User: The target is a bacterial thioredoxin, a small protein that reduces disulfide bonds, and the binder is a nanobody.

Target sequence: MAASLEEFIRSSSTPVFVDFWADWCGPCKMVAPSVKKLAGEFKGRLTVVKVNVDQQPAAASRFQVQGIPALMLFKGGEKVWSTAGAVPYPQLKQAVESALR

Starting nanobody: QVQLQESGGGLVQAGGSLRLSCTTSGRSLNNYLMSWFRQAPGEEREFVGAIFWSDGRTYYADSVKGRFTISRDNAKNTFYLQMNSLKTEDTAVYYCAALFIEDGYLDLDEYDYWGQGTQVTVSS

Modelled complex:
Amino acid sequence: MAASLEEFIRSSSTPVFVDFWADWCGPCKMVAPSVKKLAGEFKGRLTVVKVNVDQQPAAASRFQVQGIPALMLFKGGEKVWSTAGAVPYPQLKQAVESALR
Amino acid sequence: QVQLQESGGGLVQAGGSLRLSCTTSGRSLNNYLMSWFRQAPGEEREFVGAIFWSDGRTYYADSVKGRFTISRDNAKNTFYLQMNSLKTEDTAVYYCAALFIEDGYLDLDEYDYWGQGTQVTVSS
Repeated sequence: MAASLEEFIRSSSTPVFVDFWADWCGPCKMVAPSVKKLAGEFKGRLTVVKVNVDQQPAAASRFQVQGIPALMLFKGGEKVWSTAGAVPYPQLKQAVESALR
Repeated sequence: QVQLQESGGGLVQAGGSLRLSCTTSGRSLNNYLMSWFRQAPGEEREFVGAIFWSDGRTYYADSVKGRFTISRDNAKNTFYLQMNSLKTEDTAVYYCAALFIEDGYLDLDEYDYWGQGTQVTVSS
């Protein structure tokens, strides 16, 4: 699973948005509807991946996740935006729109 | 519900080629990521490659890139793993799997459907 995430990011022709989360994380659950909305709004132009850090600890370590929610946006294999903590939907949308330009 | 069945496994010499098939039934695959995984004895299941059914984009693990190719036949609801330049390290049970994509959203923790596996053995 961790290797497949890196390969998706490197090989994707669309930007990849990654949501690192866990079951015990209240703020992760608060941002989840916004991440789902983002995926729907940018269908076909964005790939959204959800990674449970308890199920995929190697992926969390490899991407240097130190706290959750951790949200990261990649374009052409490179991280172009990230944040720690829950953020409002307009901020997510703006980050994606900037990557799509 | 999607049902998956692999075929095409067998014994092959190193340097040789094999083509695996995964036949699906039950529904349209347009909203699915279709993937190949493999597992050698005593090891964890390892991602091999994947195809987005809707547009044919493919992704490969570094260990197989350039040697393995995934393709699909939309009319037959079947996708393939063409394995060339096989190495003894490719010996494993190969599984196909399907992951539903809801509005561009992937939950890589939980593939929805799995096949039963087909053995590939590469002899030196």

Which site are we looking at?

Reply: It spans the target's N-terminal helix, the helix around Lys36, the strand from Thr47 to Lys50, and nearby loops. Numbering is sequential along each chain, with no antibody scheme. Every structure and outcome here is a computed estimate, presumably sensible but never measured. The starting nanobody has no reliable modelled pose.

User: The first step pairs Arg57Trp in the binding loop CDR2 with Leu106Val in CDR3. What happens?

Reply: The pair is predicted to be harmful. Neither design settles convincingly on the target, so contacts cannot explain why. The starting sequence remains the current lead.

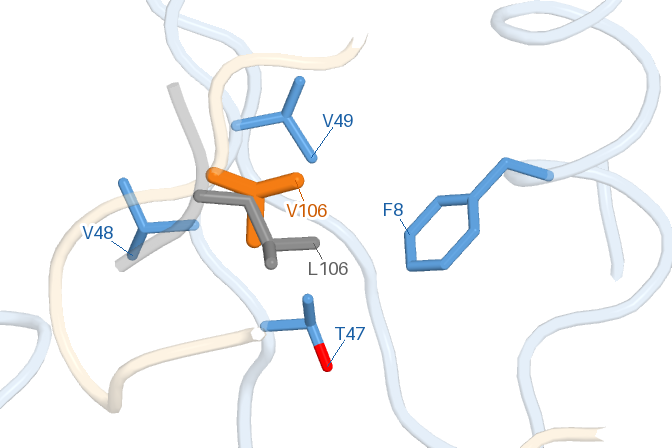
Leu106Val near target Phe8 and Val49, with the old side chain gray, the new one orange and target residues blue. These views use one predicted model apiece and draw its polar contacts as dashes; only those that persist from model to model count as bonds in the text.

User: What about Asp103Gly in CDR3?

Reply: It is predicted to impair binding and is dropped. Glycine removes a charge and frees the backbone, but the pose is still too uncertain to interpret.

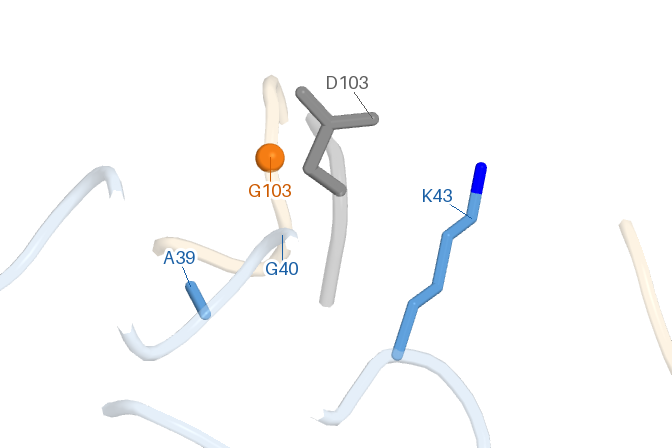
Asp103Gly with target Ala39, Gly40 and Lys43.

User: And Asn31Gln in CDR1 with Leu108Tyr in CDR3?

Reply: These replacements are predicted to be harmful too. Both side chains grow, no dependable pose emerges, and the current lead stands.

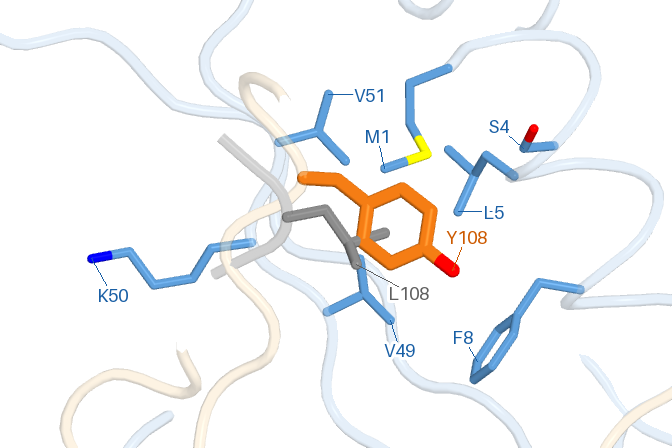
Leu108Tyr with target Leu5, Phe8 and Val49.

User: How do Glu102Asp and Tyr105Glu in CDR3 fare?

Reply: Together they are predicted to improve binding, and both enter the current lead. A definite pose now appears. Asp102 forms a salt bridge and a backbone hydrogen bond with target Lys36, while Glu105 lies against target Lys36 and Lys50 and makes a salt bridge to the former. Acidic side chains plausibly suit these lysines, though neither replacement can take sole credit.

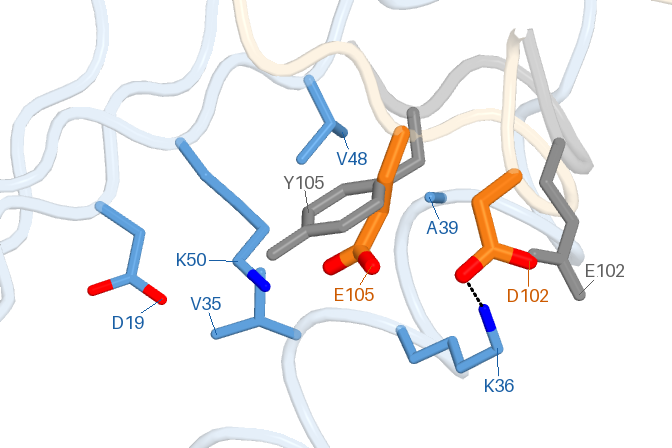
Tyr105Glu and Glu102Asp with target Lys36, Val48 and Lys50.

User: What comes of Tyr59Phe in CDR2 with Leu106Val?

Reply: This step is predicted to be helpful, and both are carried forward. The pose shifts. Tyr59 touched target Phe8, Ser11 and Ser12, whereas Phe59 covers Glu7, Phe8 and Ser11. Val106 rests on target Val49 where leucine reached Phe8, and it keeps the backbone hydrogen bonds to target Val48 and Lys50, like a strand joining a sheet.

Binder Phe52 and Arg57 also gain contacts around target Ser11, while Asp102 loses its bonds to target Lys36 and binder Asp62 its salt bridge to target Arg10. With so much moving, no single cause stands out.

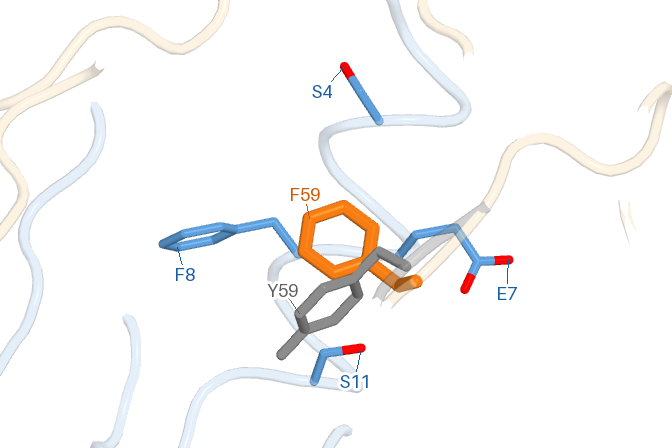
Tyr59Phe with target Glu7, Phe8 and Ser11, the old binder overlaid on the new pose.

User: What about Arg57Tyr with Phe59Tyr?

Reply: The combination is predicted to impair binding, so neither is kept. Arg57 hydrogen-bonded to target Ser13 and the backbone of Ser11, but Tyr57 only leans on Ser11. Binder Phe37 also leaves target Met1. Position 59 keeps its partners, which makes the lost hydrogen bonds a likelier explanation.

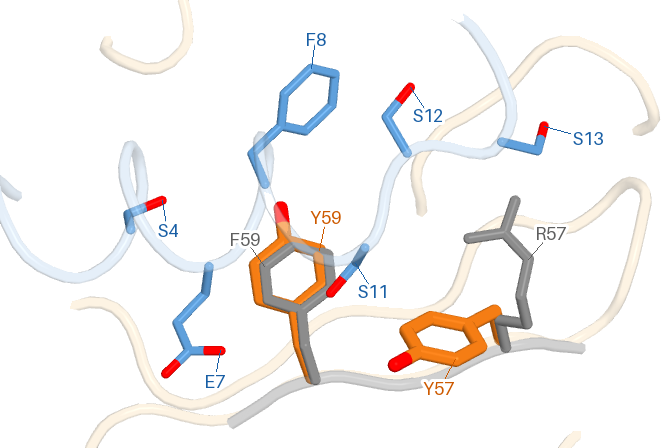
Phe59Tyr and Arg57Tyr with target Glu7, Phe8, Ser11 and Ser13.

User: And Ile101Leu alone, in CDR3?

Reply: Leucine is predicted to improve binding and joins the current lead. Isoleucine only grazed target Thr47, whereas leucine packs against target Phe8. The two are equal in size, so moving the branch farther from the backbone probably lets the side chain meet that hydrophobic ring.

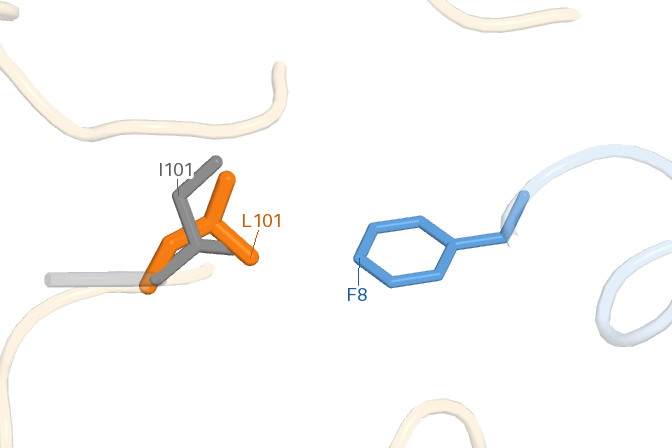
Ile101Leu with target Phe8.

User: What do Phe52Met in CDR2 and Leu108Phe do?

Reply: They are predicted to be very harmful and are discarded. Phe52 covered target Phe8, Ser11 and Ser12, and Leu108 nestled against target Leu5, Phe8 and Val49. The variant cannot be placed reliably. Both new residues are hydrophobic, suggesting that shape matters at one or both positions.

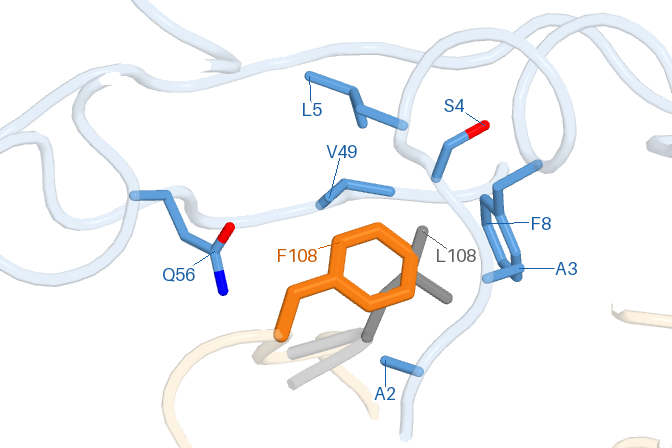
Leu108Phe with target Leu5, Phe8 and Val49.

User: How about Glu105Met?

Reply: It is predicted to impair binding severely, so glutamate stays. Methionine lies against the same target residues, Lys36, Val48 and Lys50, but cannot make the salt bridge that Glu105 now has with Lys50. The negative charge seems worth having even with the target's acidic Asp19 close by.

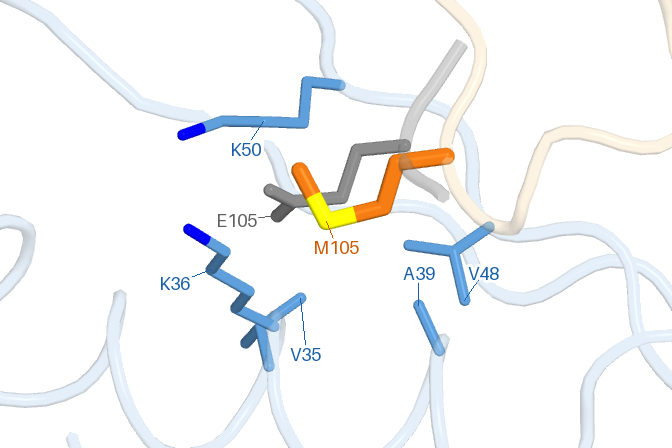
Glu105Met with target Lys36, Val48 and Lys50.

User: And Asp102Ser with Leu108Arg?

Reply: This pair is predicted to be very harmful, and the current lead holds. Asp102 touched target Lys43 and hydrogen-bonded to the backbone of target Gly44, but the variant has no trustworthy pose. Putting a charge into Leu108's hydrophobic surroundings is a plausible cause, though the serine may contribute.

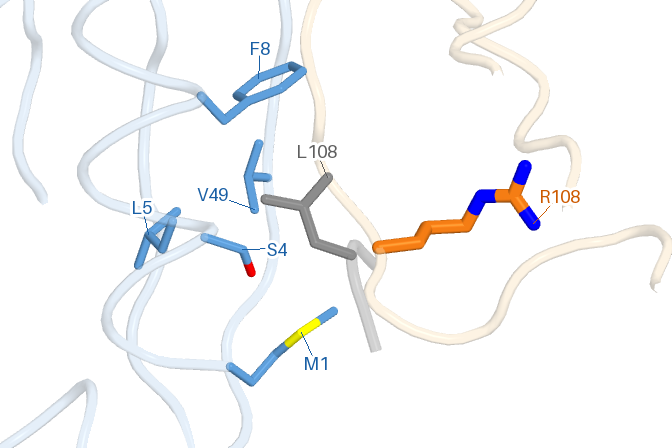
Leu108Arg with target Leu5, Phe8 and Val49, the variant overlaid on the earlier design's pose.

User: What happens with Glu105Gln and Leu108Val?

Reply: They are predicted to impair binding greatly and are set aside. The pose again becomes uncertain. Glutamine removes the charge facing target Lys50, and valine has less reach toward target Leu5 and Phe8, so either could be responsible.

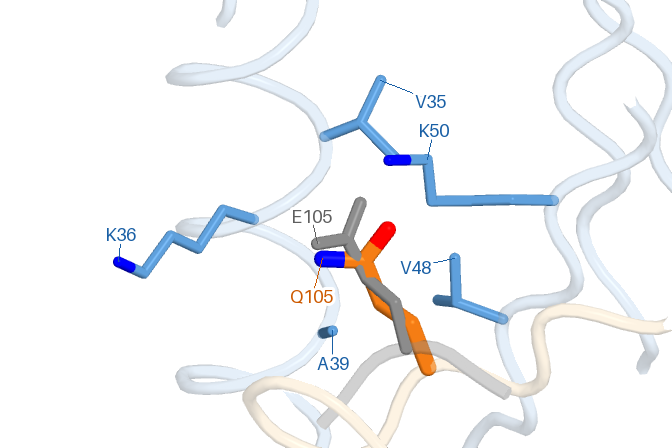
Glu105Gln with target Lys36, Val48 and Lys50.

User: What about Asp102Gln with Val106Leu?

Reply: That step is predicted to be harmful and is not adopted. Gln102 merely brushes target Lys43 and lacks aspartate's bond to target Gly44. Leu106 keeps the backbone pairing and adds contact with target Thr47 and Val49, while binder Phe52 loses target Ser12. The added packing apparently does not offset the losses.

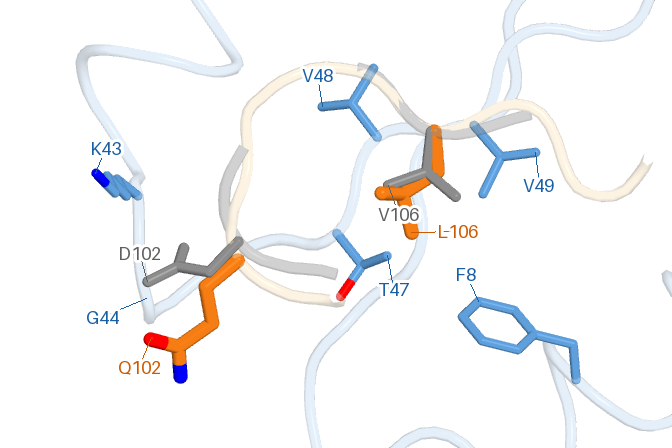
Val106Leu and Asp102Gln with target Lys43, Gly44, Thr47 and Val49.

User: And Phe59Pro with Tyr111Lys in CDR3?

Reply: These are predicted to be highly harmful, leaving the current lead unchanged. No clear pose survives. Tyr111 had no lasting target contact, so suspicion falls on proline, which removes the ring covering the target's first helix and constrains the backbone. An indirect effect of Lys111 remains possible.

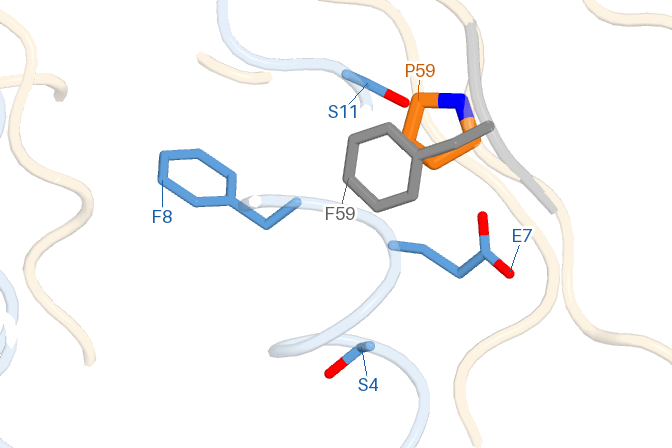
Phe59Pro with target Glu7, Phe8 and Ser11, the variant superimposed on the earlier design's pose.

User: What does Phe59Tyr do by itself?

Reply: It is predicted to be harmless, with no real gain, so the current lead keeps phenylalanine. Either ring covers target Glu7, Phe8 and Ser11. The hydroxyl seems to matter little, which points to Arg57Tyr as the problem in their earlier pairing.

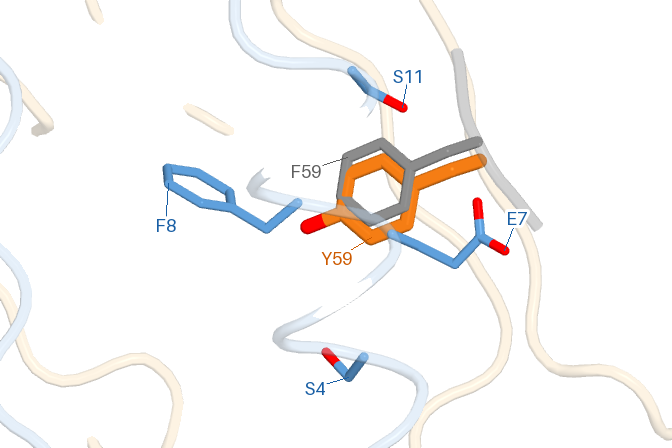
Phe59Tyr with target Glu7, Phe8 and Ser11.

User: How does Phe59Arg fare with Asp109Phe in CDR3?

Reply: The pair is predicted to impair binding sharply and is rejected. Arg59 retains target Glu7 but gives up Phe8 and Ser11. Phe109 still touches target Met1 and Gln56 and adds Val51, but loses aspartate's hydrogen bond to Gln56. Binder Asp102 also loses its bond to target Gly44. The missing ring and the missing bonds may both count.

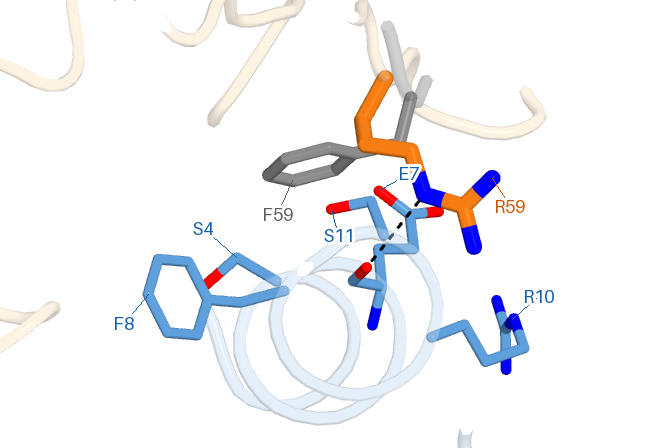
Phe59Arg with target Glu7, Phe8, Arg10 and Ser11.

User: And Arg57Ser with Asp109Glu?

Reply: They are predicted to leave binding about the same and are not carried forward. Ser57 just skims target Ser11, without arginine's bond to its backbone. Glu109 touches target Gln56 but loses the hydrogen bond and the contact with target Met1, and binder Glu105 slips off target Val48. Those hydrogen bonds look dispensable, so the earlier trouble with Tyr57 may have more to do with its rigid bulk.

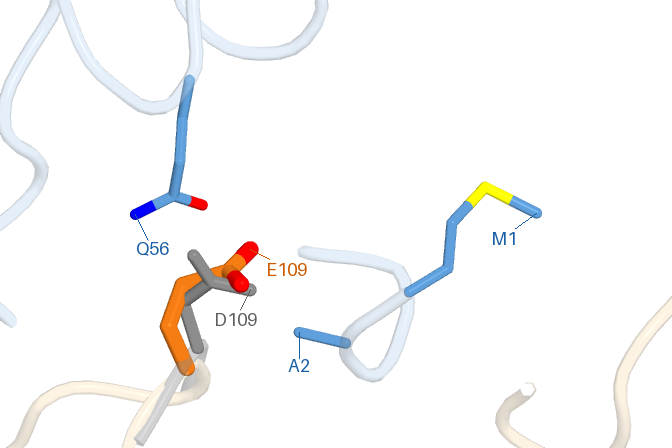
Asp109Glu with target Met1, Ala2 and Gln56.

User: What about Phe59Tyr with Phe100Val in CDR3?

Reply: This combination is predicted to be helpful and becomes the current lead. Tyr59 keeps the same partners and was neutral alone, which points to Val100. Yet neither residue at position 100 makes steady contact with the target, so direct contacts do not explain the gain. Elsewhere, binder Asp55 gains a hydrogen bond to target Ser13, Arg57 settles against that serine, and binder Asp62 no longer sits near the like-charged target Glu7. Binder Phe47 loses target Ser4, and Asp102 its bond to target Gly44.

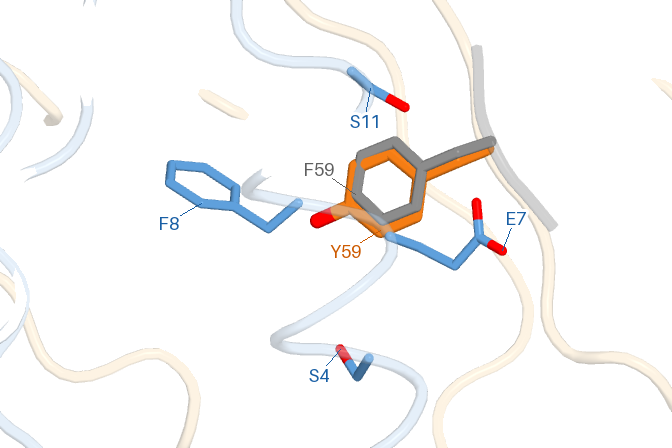
Phe59Tyr with target Ser4, Glu7, Phe8 and Ser11.

User: What follows from Asp55Gly in CDR2 and Glu110Asp in CDR3?

Reply: The step is predicted to be harmless but no better, so the current lead stays. Glycine gives up the hydrogen bond to target Ser13, and binder Arg57 stops touching that serine, suggesting these contacts add little. Position 110 has no stable target partner either way.

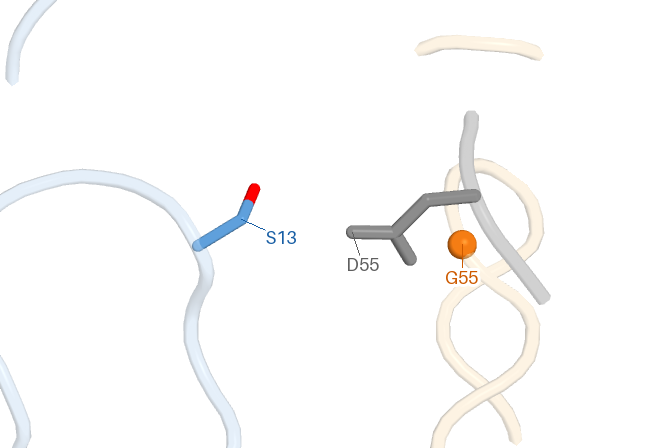
Asp55Gly with target Ser13.

User: And Glu105Tyr?

Reply: Restoring tyrosine is predicted to be very harmful, so Glu105 remains. The ring keeps contact with target Lys36, Val48 and Lys50, adds Asp19 and Val35, and hydrogen-bonds to Asp19 and the backbone of Ala32. Binder Asp62 also returns near target Glu7. Although Glu105 has no salt bridge in the current lead, its attraction to the nearby lysines probably outweighs tyrosine's extra contacts.

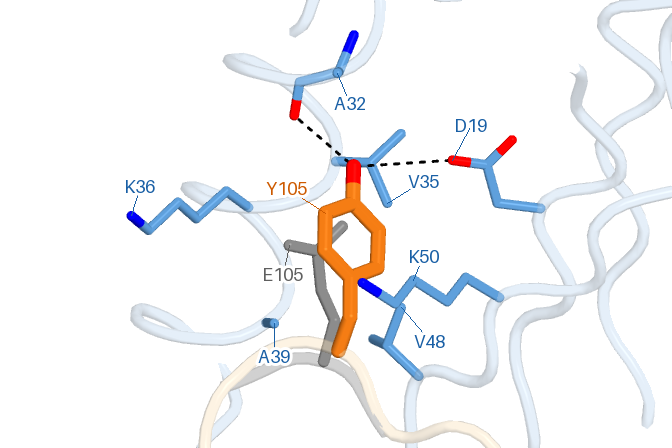
Glu105Tyr with target Asp19, Ala32, Lys36 and Lys50.

User: Which design is best overall?

Reply: The current lead, which is predicted to bind far better than the start and has a confidently modelled interface. It carries Phe100Val, Ile101Leu, Glu102Asp, Tyr105Glu and Leu106Val, all in CDR3, with position 59 back at its original tyrosine.

Final nanobody: QVQLQESGGGLVQAGGSLRLSCTTSGRSLNNYLMSWFRQAPGEEREFVGAIFWSDGRTYYADSVKGRFTISRDNAKNTFYLQMNSLKTEDTAVYYCAALVLDDGEVDLDEYDYWGQGTQVTVSS

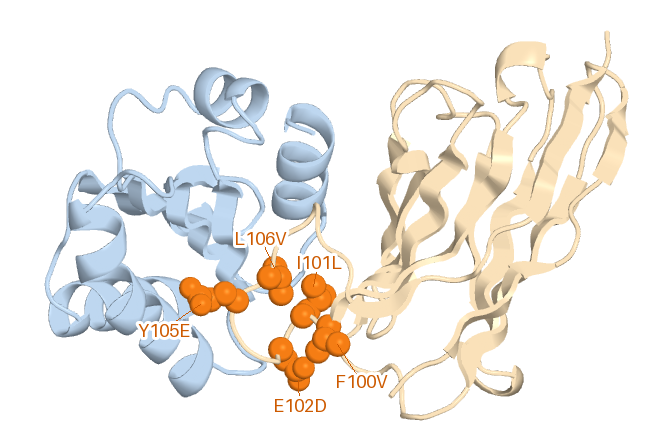
The whole final complex, with the target pale blue, the binder pale orange and side chains that differ from the start as orange spheres.

User: What does this target want from a binder?

Reply: The predictions favor a hydrophobic cluster around target Phe8, made by binder Leu33, Phe52, Tyr59, Leu101 and Leu108. Leucine is preferred to isoleucine at 101, and either phenylalanine or tyrosine serves at 59. Nearby, the binder's framework Lys65 forms a salt bridge with target Glu7.

They also favor glutamate at binder position 105, beside target Lys36 and Lys50, and backbone pairing from position 106 to target Val48 and Lys50. Val106 and Asp102 belong to the favored combinations, though neither is tested alone, and Val100 appears to help indirectly. The hydrogen bonds from binder positions 55, 57 and 109 seem more negotiable.

The clearest thing to avoid is an uncharged residue at 105, even one that makes more contacts. On the less direct evidence of paired replacements, the predictions also argue against removing the ring at 52 or 59, placing a large aromatic at 57, and exchanging Leu108 for something smaller, aromatic or charged.